Nanobody recognition of a stress-response A/B barrel protein

A surface that mixes hydrocarbon with charged and polar groups poses a double problem: a partner must fit its nonpolar parts while compensating every polar group from which it strips water. The target here, a stress-response A/B barrel domain-containing protein, presented such a surface to a series of nanobody variants. All structures and binding effects described below were computed, and none was measured.

Target sequence: MSTQTKEWILHSVIFTLKHEQGSAEEAQFLADGERILTSIPTVTNFQVYKQVSAKNNYRHGFAMEFANQADYDAYNEHPLHVQFVNERWALEVEAFLEIDYAK

Starting nanobody: EVQLVESGGGVVQPGGSLRLSCAASGFTFDEGLASWVRQAPGKGPEWVSSIDLKNGKTYYADSVKGRFTISRDNSKNTLYLQMNSLRPEDTALYYCAREYKEGETLKVKSSQGTLVTVSS

Backbone model:
């Protein structure tokens, strides 16, 4: 295999919500994101993080893994992912940065 | 500075049609979803429709599917929502939302909103 082949993808996003820090709405978004996104078959090792570096202003992180690009594409196109993005993410997220890794 | 300016709201009878426009300026990032959102009096925001700016795929809430059509005109940097077969429950403040880039950060900009009232 060439060195350009991606077998495993770590998809990560750091973000800040429009909700006040510590609010019930913040907690609900994080819980709903975890519940909805982990129900998608190609998602593995889903994690919710607090972003704690002083060098940026994002507050939260989601991370998940895909076995390959096809699994990542299936996630992106999955009805539950599309629904979450349209109904929750687009309305409740103030700012975000996506960082995807491969080995 | 990015701006979103919507227009086309008004009062219409049930069964009528309206076309909303959302003109964008200052955006240097043309990926992600561009969306229409509505907020009825006394209620929270409700997603209506989105279009993926990269691939053109469209998405609709079940409540509007078959009646509303989202589209765009890239030459005018304008998003549209064609609303047909309007019902009283479609009465709401309608606004558009779009991702934009500020430095390395992705953010979401929302317009002020245009009122759509459906009543006899």
């Amino acid at each position: 295999m060439s060195t350009q082949t991606k077998e495993w993808i770590l998809h990560s996003v750091i973000f800040t919500l429009k909700h006040e820090q510590g609010s019930a709405e913040e907690a609900q978004f994080l819980a709903d994101g975890e519940r909805i996104l982990t129900s998608i078959p190609t998602v593995t090792n889903f994690q919710v993080y607090k972003q704690v570096s002083a060098k940026n202003n994002y507050r939260h992180g989601f991370a998940m893994e895909f076995a390959n690009q096809a699994d990542y594409d299936a996630y992106n196109e999955h009805p539950l992912h599309v629904q979450f993005v349209n109904e929750r993410w687009a309305l409740e997220v103030e700012a975000f940065l996506e960082i995807d890794y491969a080995k | 500075e990015v701006q979103l300016v919507e227009s086309g709201g008004g009062v219409v009878q049930p069964g009528g049609s309206l076309r909303l426009s959302c003109a964008a300026s200052g955006f240097t990032f043309d990926e992600g979803l561009a969306s229409w959102v509505r907020q009825a009096p006394g209620k929270g925001p409700e997603w209506v429709s989105s279009i993926d700016l990269k691939n053109g795929k469209t998405y609709y809430a079940d409540s509007v599917k078959g009646r509303f059509t989202i589209s765009r005109d890239n030459s005018k940097n304008t998003l549209y929502l064609q609303m047909n077969s309007l019902r009283p429950e479609d009465t709401a403040l309608y606004y558009c939302a779009r991702e934009y880039k500020e430095g390395e950060t992705l953010k979401v900009k929302s317009s002020q909103g245009t009122l759509v009232t459906v009543s006899s």

Residues were numbered sequentially along each chain, without an antibody numbering scheme. Each trial was made from the running best, initially the starting nanobody, and compared with it.

Trial 1, S50T/Y59V/E99Y, was predicted to bind worse. The changes added a methyl group at binder position 50, removed a ring at 59 and exchanged an acid for a ring at 99. Neither this variant nor the start could be placed reliably on the target, so no contact could explain the loss.

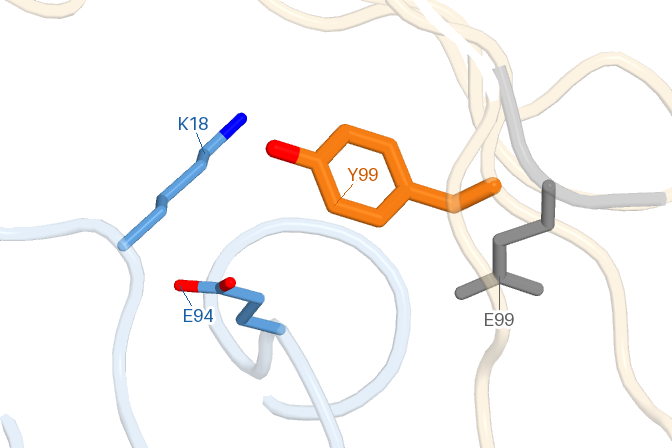
E99Y near target Lys18 and Glu94, with the old binder laid onto the new pose, the old side chain gray, the new one orange and target residues blue. Each close-up shows one of several predicted models, with close polar atoms joined by dashes; the discussion ignores those that don't recur across predictions.

Trial 2, E104N/K107Y/V108I, was predicted to boost binding greatly and became the running best. The nanobody now adopted a defined pose. Its Ile108 lay against target Ala90, Val93 and Phe96 and formed a backbone-to-backbone hydrogen bond with Glu94, in a target strand. Binder Tyr107 rested on Ala95 of that strand, while Asn104 only grazed Leu97. Better nonpolar packing was a plausible cause, although the credit could not be divided among the changes.

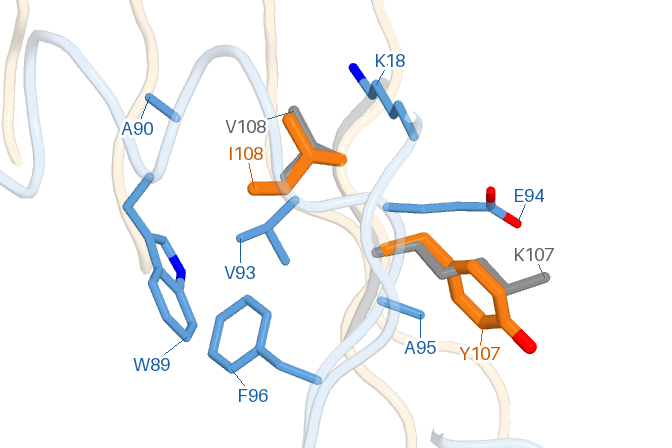
V108I and K107Y with target Lys18, Trp89, Ala90 and Val93 through Phe96.

In trial 3, N104M/Y107K, predicted affinity decreased sharply. Binder Met104 remained as marginal to target Leu97 as asparagine had been, and Lys107 still lay on target Ala95. A flexible, charged chain may have covered that methyl group less well than a flat ring, but the effect was not isolated.

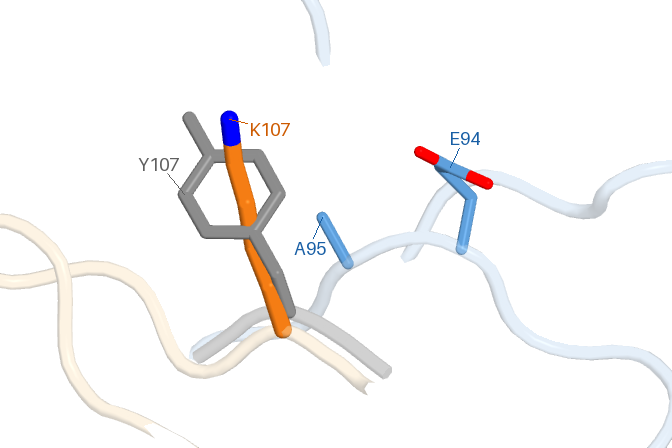
Y107K beside target Glu94 and Ala95.

Trial 4, S50N/N104D/Y107H, was predicted to destabilize the complex severely. Binder Asn50 kept serine's hydrogen bond to target Asn86 and added packing there, Asp104 still brushed target Leu97, and His107 stayed on target Ala95. With the contacts preserved, the cause remained unclear, though the smaller, more polar ring was one candidate.

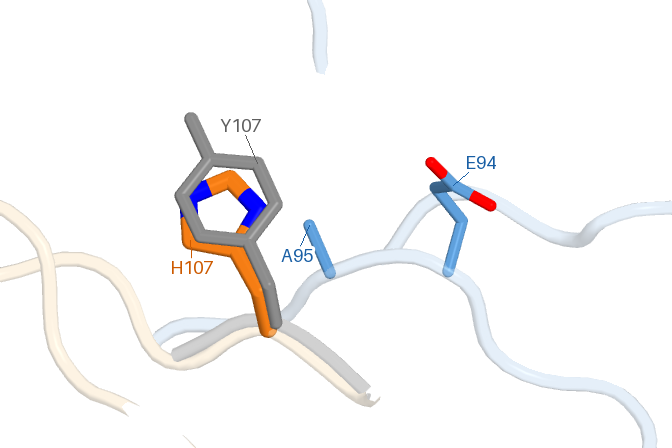
Y107H beside target Glu94 and Ala95.

The single change of trial 5, L106S, was predicted to be helpful and was carried forward. Leucine and serine both packed against target Phe96 and hydrogen-bonded to it through the backbone. These contacts did not account for the gain, but they suggested that the pairing had no need of leucine's bulk.

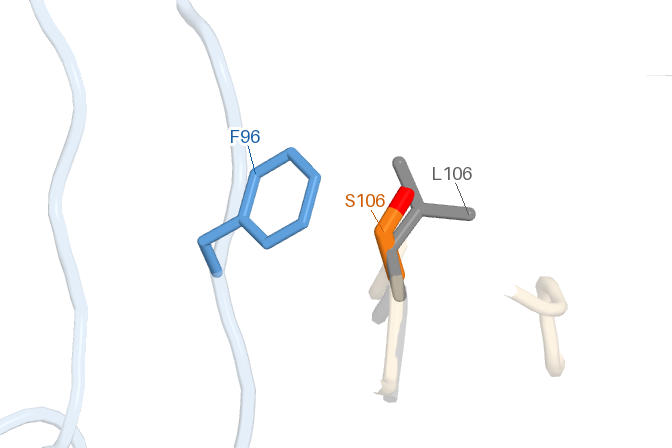
L106S beside target Phe96.

Trial 6, T105R/S106I/I108N, was predicted to bind far worse. Binder Arg105 lay on target Tyr58 without threonine's hydrogen bond, while Ile106 preserved the contacts with target Phe96. In the running best, Ile108 had nestled among target Trp89, Ala90, Val93 and Phe96, its backbone bonded to Lys18. Asn108 gave up these contacts, keeping the Glu94 pairing and adding a hydrogen bond to the Val93 backbone. Binder Ser110 also lost its bond to Lys18. Placing an amide in a nonpolar patch probably contributed to the loss.

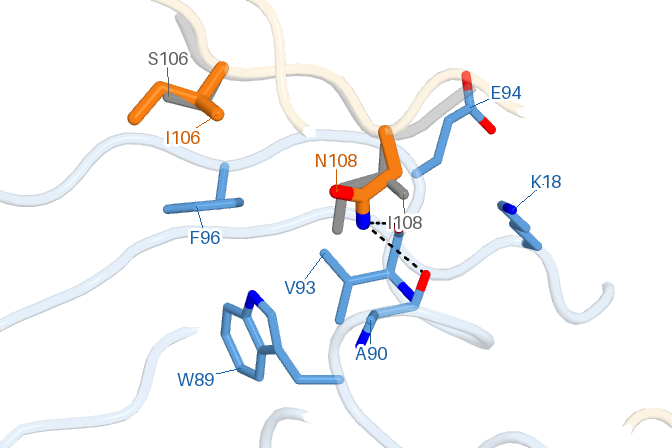
I108N and S106I with target Lys18, Trp89, Ala90, Val93, Glu94 and Phe96.

Y59L, in trial 7, was predicted to be harmless, but brought no gain and was not kept. Binder Tyr59 had leaned on Val82 and Asn86 in a helical part of the target, whereas leucine scarcely reached them. The ring's packing apparently added little.

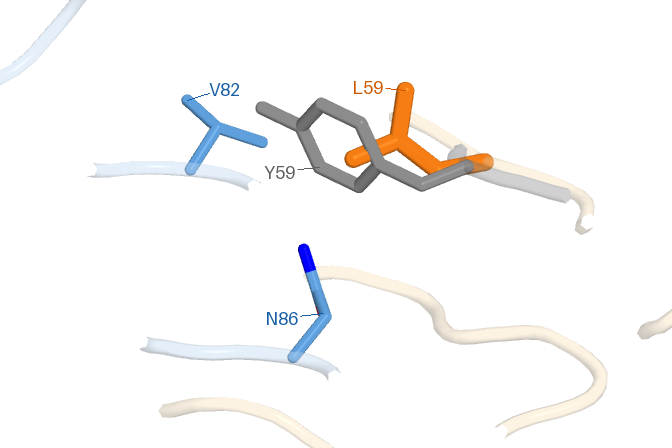
Y59L beside target Val82 and Asn86.

Trial 8, S35D/Y107E, was predicted to diminish binding greatly. Binder Asp35 grazed target Ala90, as serine had, and also Asn86. Glu107 replaced the ring's packing with glancing contact at target Glu94 and Ala95, possibly bringing like charges together. Elsewhere, binder Pro45 gained packing on target Leu91, but Thr105 parted from target Tyr58 and the Ile108 backbone lost its bond to target Lys18. Either new acid could have unsettled the interface.

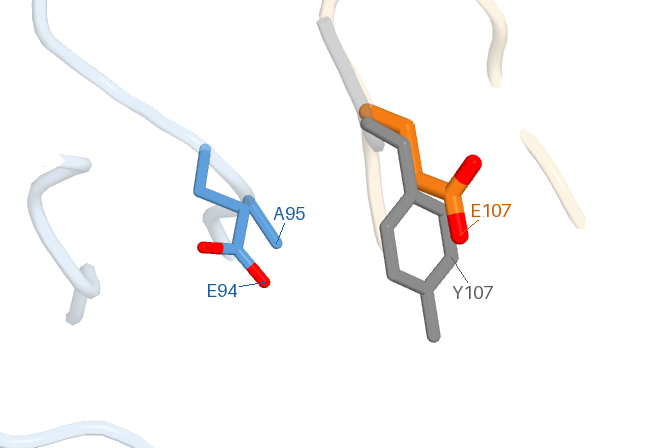
Y107E beside target Glu94 and Ala95.

With S35H in trial 9, predicted affinity decreased. Histidine packed against target Ala90, which serine had hardly touched, yet the bond from the binder's Ile108 backbone to target Lys18 disappeared. The larger side chain may have made its own contact at the expense of the fit nearby.

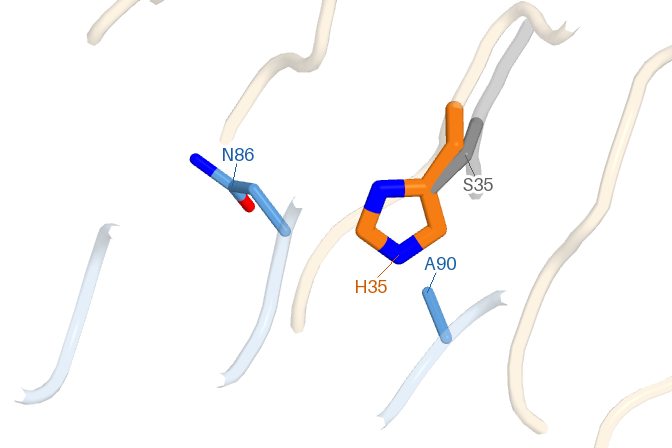
S35H beside target Asn86 and Ala90.

Trial 10, E99I/S106F, was predicted to be very harmful. Binder Glu99 had rested on target Phe96, whereas Ile99 found no lasting partner. Phe106 retained the packing and backbone bond to Phe96, but binder Ile108 again lost its bond to target Lys18. Lost packing at 99 and crowding at 106 were both possible causes.

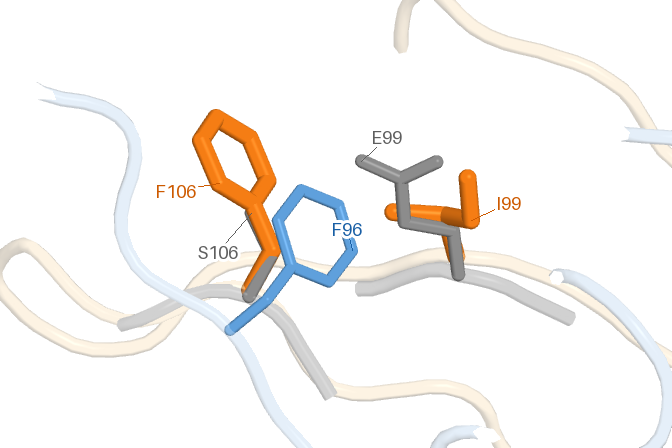
S106F and E99I around target Phe96.

Trial 11, Y59S/E99V, left predicted affinity about unchanged, and the running best stood. Binder Ser59 traded the ring's packing for a hydrogen bond to target Asn86, and Val99 maintained contact with target Phe96. In this combination at least, the charge at 99 seemed dispensable.

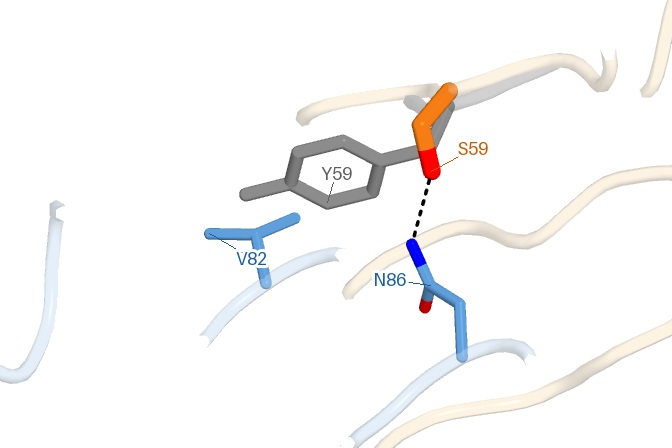
Y59S beside target Val82 and Asn86.

L33Y, in trial 12, was predicted to destabilize the complex. Binder Leu33 had skimmed target Val85, Asn86 and Ala90. Tyrosine pressed more closely on Val85 and Asn86, but the bond between binder Ile108 and target Lys18 was lost. As at position 35, added bulk facing the helical surface may have shifted the binder.

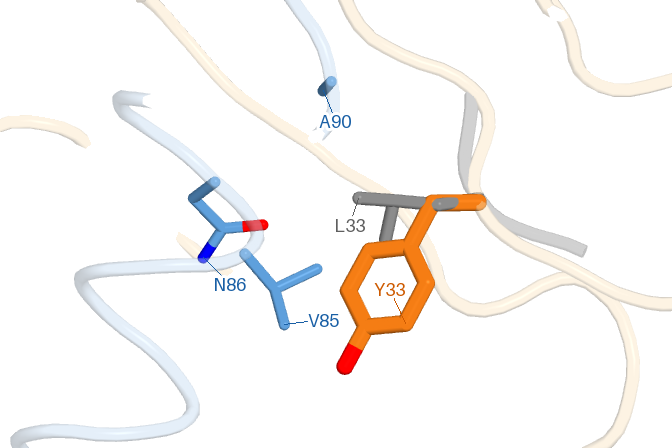
L33Y beside target Val85, Asn86 and Ala90.

Trial 13, S35R/Y59H/I108R, was predicted to bind much worse. Binder Arg35 packed against target Ala90, and His59 held target Val82 but not Asn86. Arg108 hydrogen-bonded to the backbones of target Ala90 and Val93, yet kept only Ala90 of isoleucine's packing partners and lost the bonds to Glu94 and Lys18. Binder Ser110 released Lys18 too. A long cation probably suited the nonpolar patch poorly, though the accompanying changes may have shared the cost.

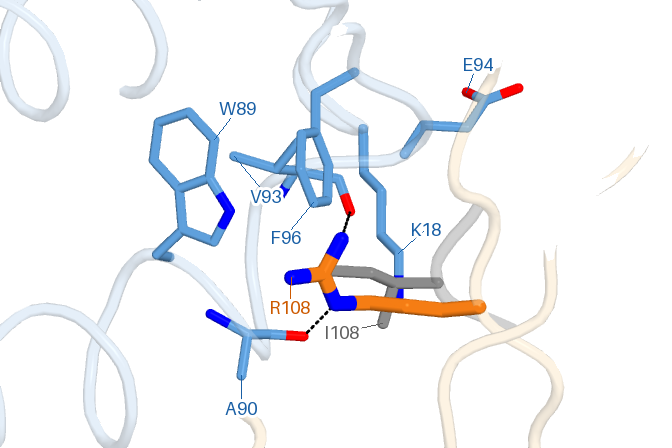
I108R with target Lys18, Trp89, Ala90, Val93, Glu94 and Phe96.

Trial 14, I108M alone, was predicted to diminish binding. Methionine preserved the backbone pairing with target Glu94 and the packing on Ala90, but no longer engaged Trp89, Val93 or Phe96. The bonds from binder positions 108 and 110 to target Lys18 also vanished. Nonpolar character alone thus seemed insufficient, and isoleucine's compact, branched shape probably mattered.

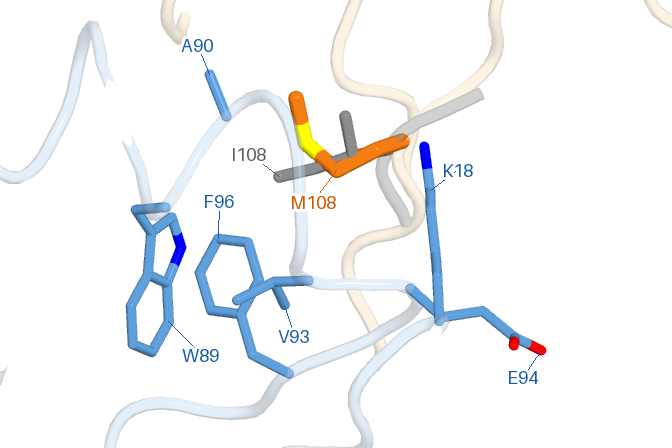
I108M with target Lys18, Trp89, Ala90, Val93, Glu94 and Phe96.

In trial 15, Y59D/S106V, predicted affinity increased, and the variant became the running best. Binder Asp59 made only light contact with target Val82 and Asn86, Val106 kept serine's packing and backbone bond with target Phe96, and Ile108 ceased to pack on target Trp89. The contacts offered no clear explanation. Valine's preference for an extended backbone might have supported the strand pairing, but neither change was tested alone.

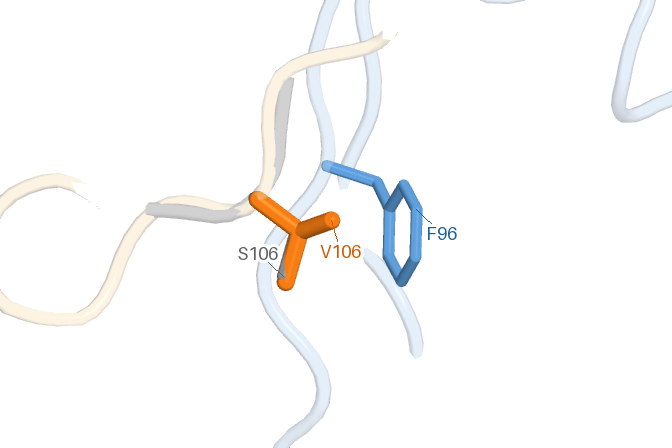
S106V beside target Phe96.

L33D, in trial 16, was predicted to be harmful. Of leucine's light contacts with target Val85, Asn86 and Ala90, aspartate retained only that with Val85. Binder Asp59 gained a hydrogen bond to target Asn86, while Glu99 came away from target Phe96. A carboxylate may have been costly to desolvate beside this partly nonpolar surface.

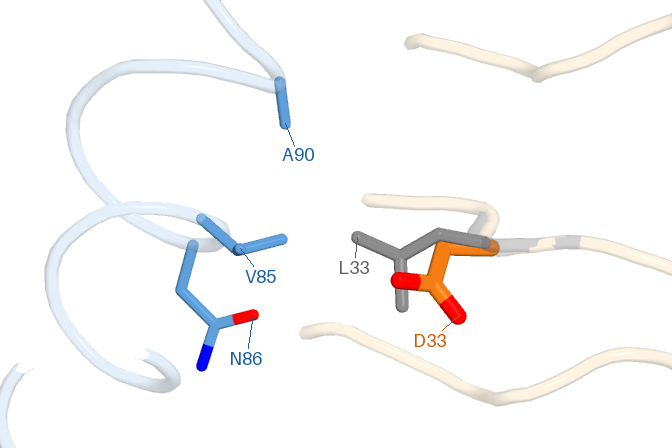
L33D beside target Val85, Asn86 and Ala90.

Trial 17, Y107Q, was predicted to destabilize the complex greatly. Where tyrosine had covered target Ala95, glutamine merely brushed Glu94 and Ala95. This isolated change suggested that the ring's packing was important, in agreement with the mixed trials that placed lysine, histidine or glutamate there.

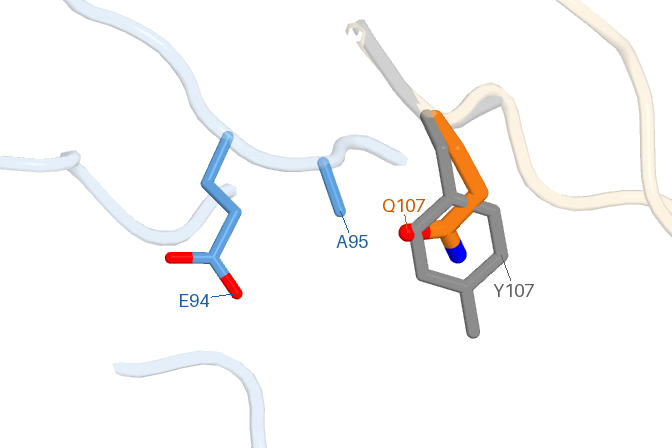
Y107Q beside target Glu94 and Ala95.

The best design overall was that of trial 15, which differed from the start by Y59D/E104N/L106V/K107Y/V108I. It was predicted to bind far better than the start, through a confidently modelled interface.

Final nanobody: EVQLVESGGGVVQPGGSLRLSCAASGFTFDEGLASWVRQAPGKGPEWVSSIDLKNGKTDYADSVKGRFTISRDNSKNTLYLQMNSLRPEDTALYYCAREYKEGNTVYIKSSQGTLVTVSS

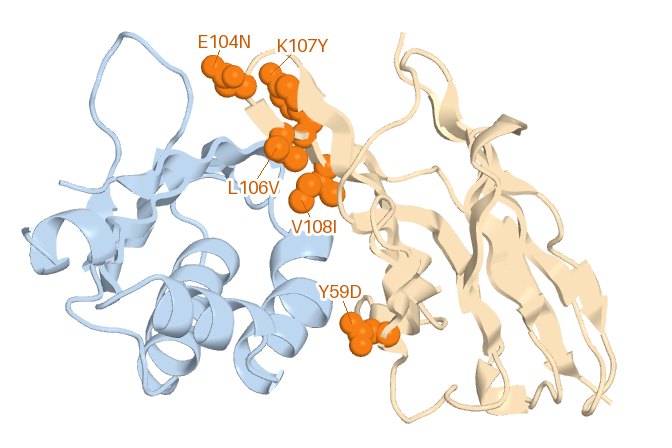
The whole final complex, with the target pale blue, the binder pale orange and side chains that differ from the start as orange spheres.

The predictions favored a binder whose residues 105 to 108 ran along the target strand, pairing backbones with Glu94 and Phe96. They preferred tyrosine at 107, over target Ala95, and isoleucine at 108, against target Ala90, Val93 and Phe96. A small residue, serine or valine, served at 106. On either side, binder Thr105 hydrogen-bonded to target Tyr58 and Ser110 to target Lys18, while either glutamate or valine at 99 could reach target Phe96. Against the target's helical surface, binder Val37 met Leu91, Trp47 lay on Asn86 and Glu87, and Ser50 bonded to Asn86, although none of these was varied alone. Binder position 59 tolerated varied side chains. The predictions argued against replacing Tyr107 with the polar or charged residues tried, against polar or unbranched chains at 108, and against added bulk or charge at 33 and 35, even where a larger residue made closer contact.